Substitutions in an antibody Fv modelled against a bacterial cold-shock protein

The target was a bacterial cold-shock protein: MAERETGTVKWFNAGKGYGFIERDNGEGDVFVHYSAINGAGFKTLDEGQRVEFDVVESDKGPQAQDVEALGESVTSFSTGPEDSEEIFSDDTDSVF

The starting Fv, numbered sequentially along each chain, was: VH: EVQLQQSGAELVRPGALVKLSCKASGFTVANYEIHWVKQRPEQGLELIGWIHPKYGTTIYDPKFQDKASITADTSSNTAYLQLSSLTSEDTAVYYCARGRKASLDYWGQGTTLTVSS VL: DIKMTQSPSSMSASLGESVTITCKASRDLFGGVSWYQQKPWKSPKTLIYYADELEDGVPSRFSGSGSGQDYSLTISSLESDDTATYYCLQASYTPYTFGSGTKLELK

A model of the two together, with the target as the first chain:
């Protein structure tokens, strides 16, 4: 169908379990419910977090589904000043 | 402390162009939506648009799309509102504000623009 | 664009009374509503975010509520300092839209 979209979390009210994502493709904002977030445990998103998702149209507007966080694993990436063979993430680190 | 410090009042002629500034302190402007809001004398608030500098996103209310240009300079931590082809309808106070938690949580002090012959 | 219909446009009330200001949206907002107080010659001040969350430093006599298309701001135990114009804002859908404002005066 369509490729998955990427975007940035505008806000997510963790207490109520929903928020909005600003879509990279410029087509406006998309609603996200916590049940659409992939992963185990407490399902939440942070403001500014990069995400990948599908969009489904509904009577109340577009909705995100199968939302996956993009970005580094805290344990996997480092942007230390060395830079030999490093793998870079867009939100951790470093150089160049 | 989070603060938004706006540039001083402007008195300009019709047809001119003006650029208003909004310098942030206490946060990095690149990481937030910075909104611009217009208030004509004795009138309500109108959102002009905003910029998210990190992503380069700029969104305008359609009423302002041919009037306003919103930019930011992340190296100086400053956002800007440029208004072109000024008329008396552009006489207003202009506010900048930071977007967060589905709200505008910090506001600048406002800049008064007067367009007069 | 989302239309925010704010009412009333103005009101008078006495010290110690409770008042409620309403905003109705043209579509479901899912709680992306905030409320602002503006006194003459001052910039707006944020009172409520996420429809019902009180901003730090705002007196607890201010409260927000609502869901779907219907949102309200309640000010209990009115004080003279509450004379101001109040605005709602929706931030669920771009572009964000303000209500037209409610001018509150104390008798």

All structures and binding effects described here were computed, and none is an experimental result.

The first step combined heavy E33L with light D28P and was predicted to weaken binding. Heavy E33 had only grazed target K10, whereas light D28 had formed a salt bridge with target K60, which proline cannot make. The variant had no reliable pose, so its contacts were unknown.

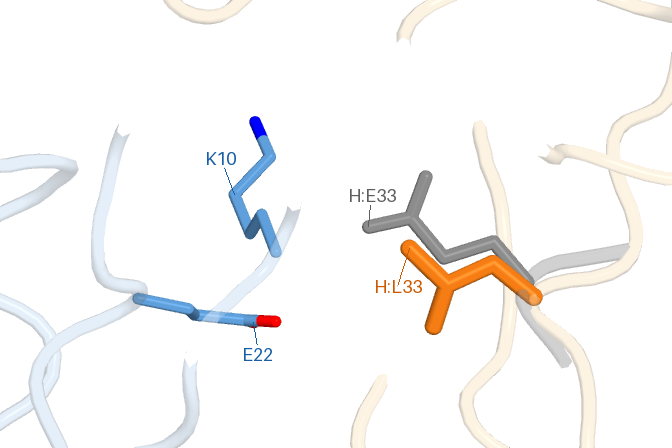
Heavy E33L near target K10 and E22, with old side chains gray, new ones orange and target residues blue. Throughout, dashed lines are the polar contacts of just the one model drawn; only those that persist from model to model count as bonds in the text.

Heavy R100L, light D52S and light Y96F together scored below the baseline, still the starting design. Heavy R100 had lain at the edge of target E47, light D52 had paired with target K16, and light Y96 had rested against target K10. Removing charges opposite their complements may have been costly, but the complex was too uncertain to tell.

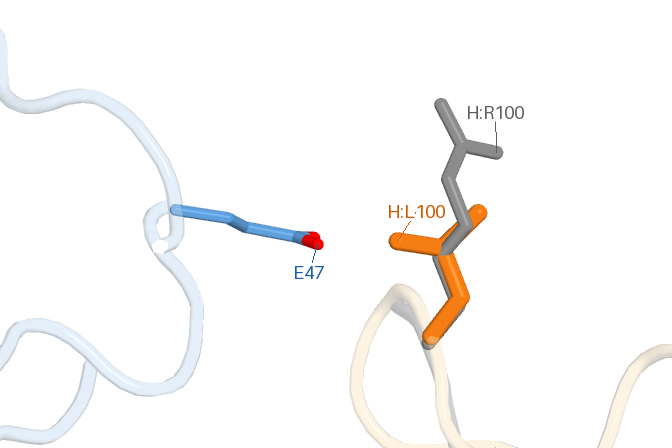
Heavy R100L beside target E47.

With heavy K101N, light S92N and light T94Y, predicted affinity was lower. Heavy K101 had bonded to target E47 through its backbone, light S92 had touched target F20, and light T94 had hydrogen-bonded to target D29 through backbone and side chain. Tyrosine could hardly reproduce that short hydroxyl contact, though no dependable pose emerged to check this.

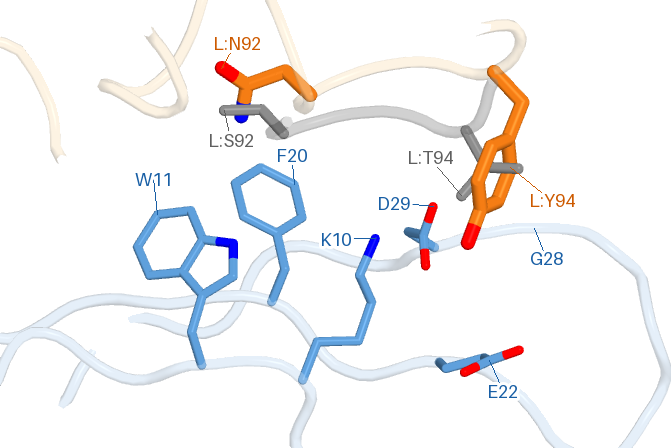
Light T94Y and S92N among target K10, W11, F20 and D29.

The calculation disfavored heavy T57V with light Y50S and S92A. Heavy T57 had been marginal to target E22 and light S92 had met target F20, while light Y50 had lain against target W11 and N13. Placement became uncertain, possibly because serine lacked the ring that had covered the tryptophan.

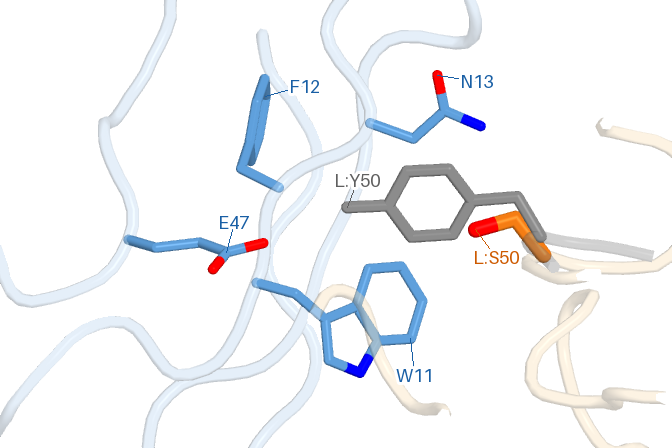
Light Y50S near target W11 and N13.

Heavy A102I, light F30W and light Y96W ranked worse, with no settled pose. The original residues had contacted, respectively, target W11, the target F20, F31 and K60 cluster, and target K10. Every replacement was larger, so crowding was a plausible cause.

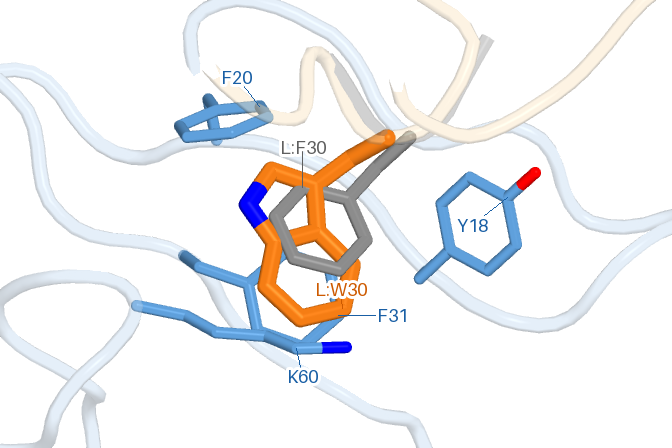
Light F30W among target Y18, F20, F31 and K60.

Light F30Q with light D52E was predicted to weaken binding and could not be placed reliably. Glutamine put a polar amide where a ring had met target F20 and F31, and glutamate lengthened the acid that had paired with target K16.

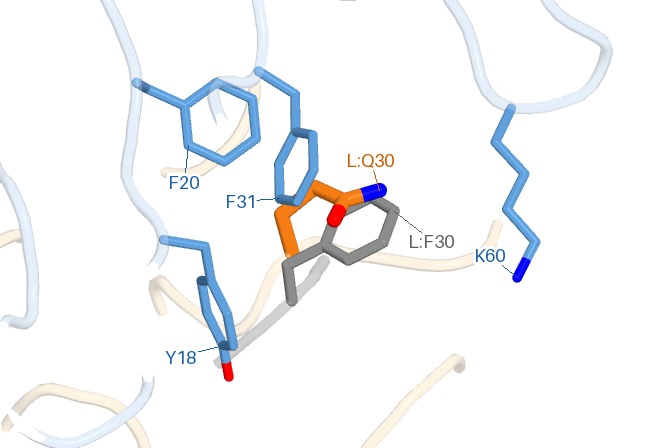
Light F30Q facing target Y18, F20, F31 and K60.

Heavy A102I, light G32F and light Y93L scored below the baseline. The first two added bulk beside target W11, which alanine had contacted and glycine had skirted, and the third removed a ring from target F20. Without a trustworthy pose, their effects remained unclear.

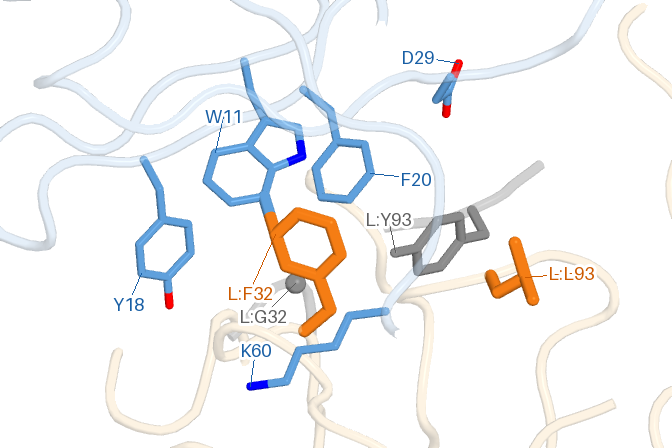
Light G32F and Y93L near target W11, Y18 and F20.

Predicted affinity was also lower for light F30V with light Y50F. Valine offered less surface to target F20 and F31, and phenylalanine lacked the hydroxyl of the tyrosine beside target W11 and N13. The binding geometry was unresolved.

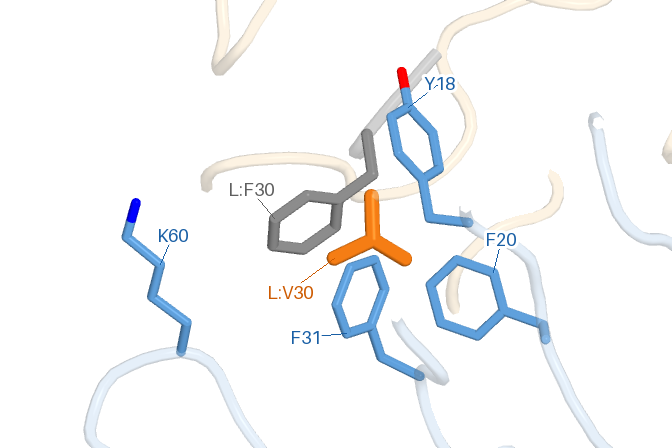
Light F30V near target Y18, F20, F31 and K60.

Heavy A102S, alone, ranked worse and gave no reliable pose. Alanine's methyl group had rested on target W11. Since both isoleucine variants had also fallen short, the site appeared to suit a small nonpolar side chain, although only serine was tested in isolation.

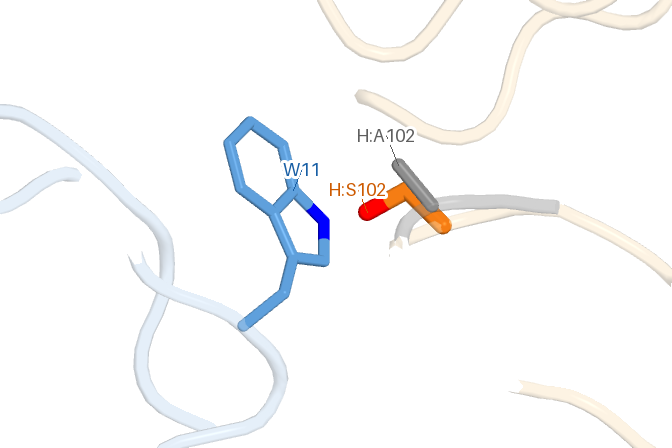
Heavy A102S beside target W11.

Heavy E33P with light Y96D was predicted to strengthen binding and became the baseline. Light D96 formed a salt bridge with target K10, where tyrosine had offered only packing, and heavy P33 sat at the fringe of target E47. Heavy W50, T57 and A102 gained contacts with target G48, R50 and E47, respectively, while light D28 lost its bridge to target K60. Charge pairing with the lysine was a likely contributor, but the substitutions were not separated.

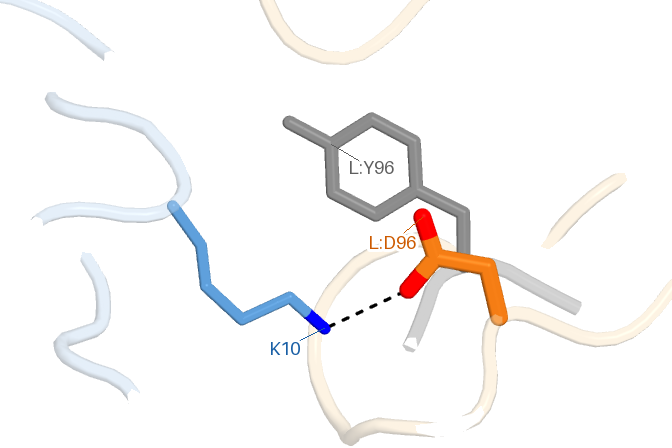
Light Y96D beside target K10.

Heavy I59L with light G32L scored far below this new baseline, and the pose became unreliable. Heavy I59 had fitted against target T8 and E22, and light G32 had just reached target W11. Like phenylalanine earlier, leucine may have crowded the tryptophan, though the altered branching at heavy 59 could also have mattered.

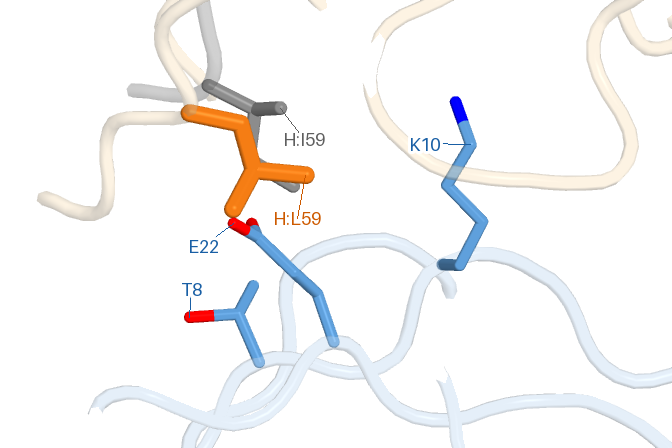
Heavy I59L near target T8, K10 and E22.

The calculation favored heavy Y55P, heavy T57H and light Y93E, and all were carried forward. Heavy Y55 had engaged target D46, G48 and Q49, but proline held no steady contact. Heavy 57 exchanged contacts with target T8, G48 and R50 for a faint one with target E22. Light 93 went from lying against target F20 and D29 to brushing target K10 and D29. As the pose shifted, heavy W50 moved from target G48 to K10, and heavy H52 released target E47 and G48. These changes, mostly losses, did not explain the gain.

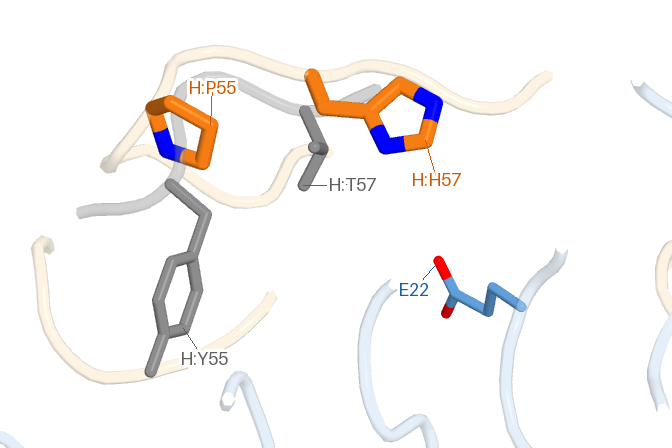
Heavy Y55P and T57H near target E22.

Light A91G ranked better on its own and joined the baseline. Its backbone kept the hydrogen bond to target W11 but lost that to target K10. In the shifted pose, light S92 also bonded to target W11, light E93 met target F20, and light F30 reached target Y18. Contacts of heavy W50, light F30 and light D52 with target K10, K60 and K16, respectively, disappeared. Removing the methyl group may have let the loop settle around the tryptophan.

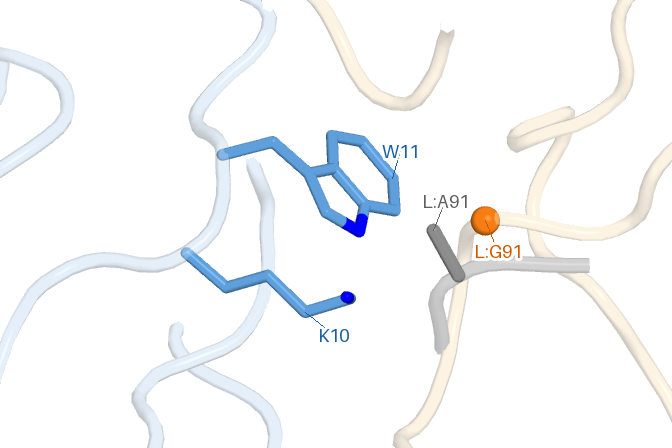
Light A91G near target K10 and W11.

Light G91M with light S92T was predicted to weaken binding. Light M91 bonded to target K10 and W11 through its backbone, and light F30 gained a backbone bond to target Y18. However, light 92 traded its bond to target W11 for contact with target F20, which light E93 lost. The larger residues appeared to undo the previous step's arrangement.

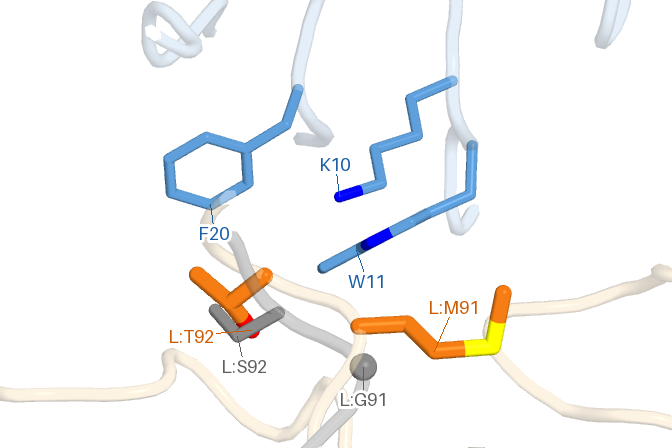
Light G91M and S92T near target K10, W11 and F20.

For heavy I59R, light S92F and light E93V, predicted affinity was much lower, with no credible pose. Heavy I59 had by then had no stable contact, whereas light S92 and E93 had engaged target W11 and F20. A bulky ring at light 92 may have displaced the backbone from the tryptophan.

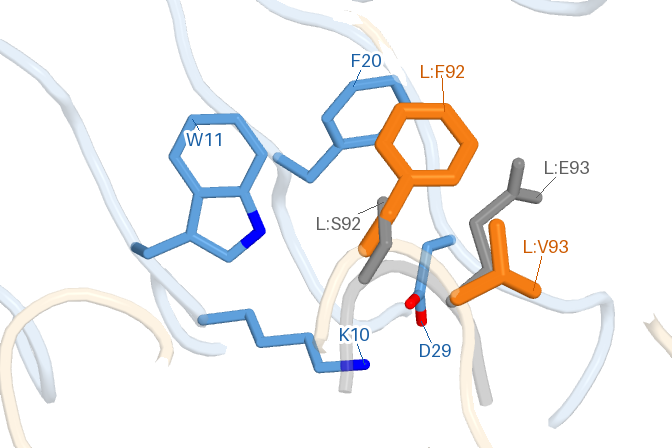
Light S92F and E93V among target K10, W11, F20 and D29.

Heavy P55Y, heavy H57T and light E93Y, which restored the starting residues, scored far below the baseline. The pose shifted, heavy 55 moved from target R50 to G48, heavy 57 lost its faint contact with target D24, and light 93 stayed on target F20. Light F30 and G91 gained backbone bonds to target Y18 and K10, but light S92 again exchanged its bond to target W11 for contact with F20, suggesting that this bond marked the preferred arrangement.

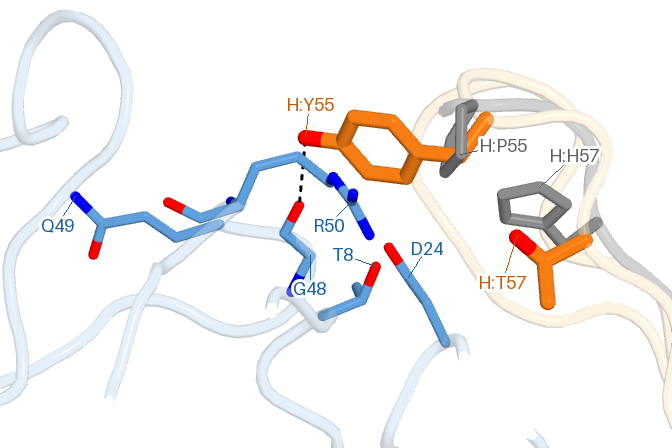
Heavy P55Y and H57T near target D24, G48 and R50.

Heavy H57T with light T94S left predicted affinity about unchanged and was not retained. Serine preserved both kinds of hydrogen bond to target D29, suggesting that threonine's methyl group was dispensable, as was heavy H57's slight contact with target D24. The pose shifted, with heavy W50 and light G91 both reaching target K10.

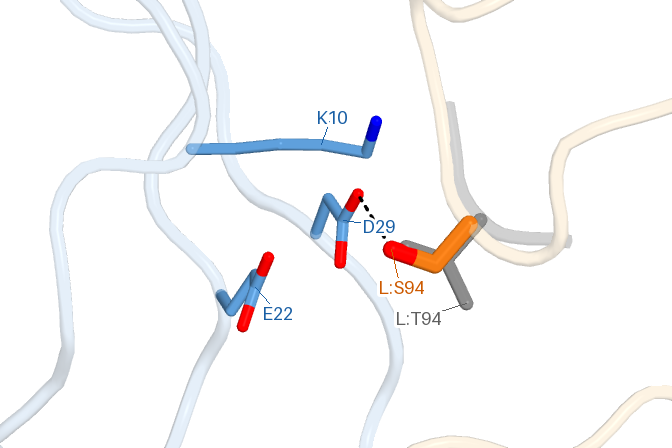
Light T94S near target K10, E22 and D29.

Heavy P55Y with light F30Y was strongly disfavored by the calculation. The pose moved, yet heavy 55 still met target R50 and light 30 still met target Y18, F20 and F31, so the contacts offered no explanation. Both variants that restored heavy Y55 fared badly, but neither isolated it.

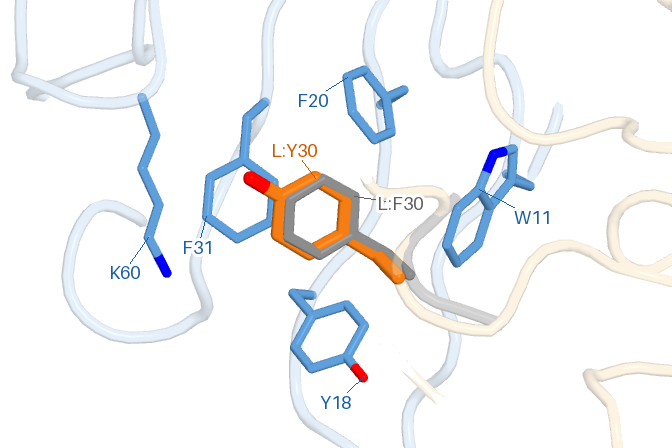
Light F30Y among target Y18, F20 and F31.

The best design carried heavy E33P, Y55P and T57H and light A91G, Y93E and Y96D. It ranked far better than the start and had a confidently predicted interface: VH: EVQLQQSGAELVRPGALVKLSCKASGFTVANYPIHWVKQRPEQGLELIGWIHPKPGHTIYDPKFQDKASITADTSSNTAYLQLSSLTSEDTAVYYCARGRKASLDYWGQGTTLTVSS VL: DIKMTQSPSSMSASLGESVTITCKASRDLFGGVSWYQQKPWKSPKTLIYYADELEDGVPSRFSGSGSGQDYSLTISSLESDDTATYYCLQGSETPDTFGSGTKLELK

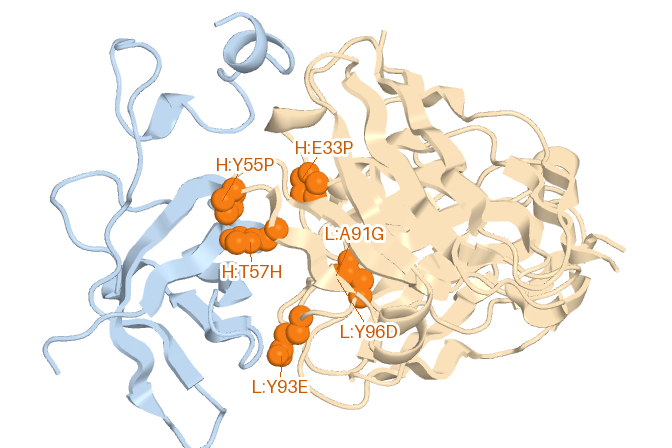
The final complex, with target pale blue, binder pale orange and side chains differing from the start as orange spheres.

The predictions favored a binder organized around the target's exposed aromatic residues. Target W11 was best met by a small nonpolar residue at heavy 102, tyrosine at light 50, and backbone hydrogen bonds from light G91 and S92. Target Y18, F20 and F31 suited phenylalanine at light 30, with light E93 also against F20. Around this patch, the favored design offered an acid at light 96 to target K10, a short hydroxyl side chain at light 94 to target D29, the heavy K101 backbone to target E47, and heavy P55 to target R50. Salt bridges to target K16 and K60 were absent from it. The calculations argued against serine at heavy 102 and, on evidence from combined substitutions only, against bulk at heavy 102 or light 32, 91 and 92, replacement of light F30 or Y50, and tyrosine at heavy 55.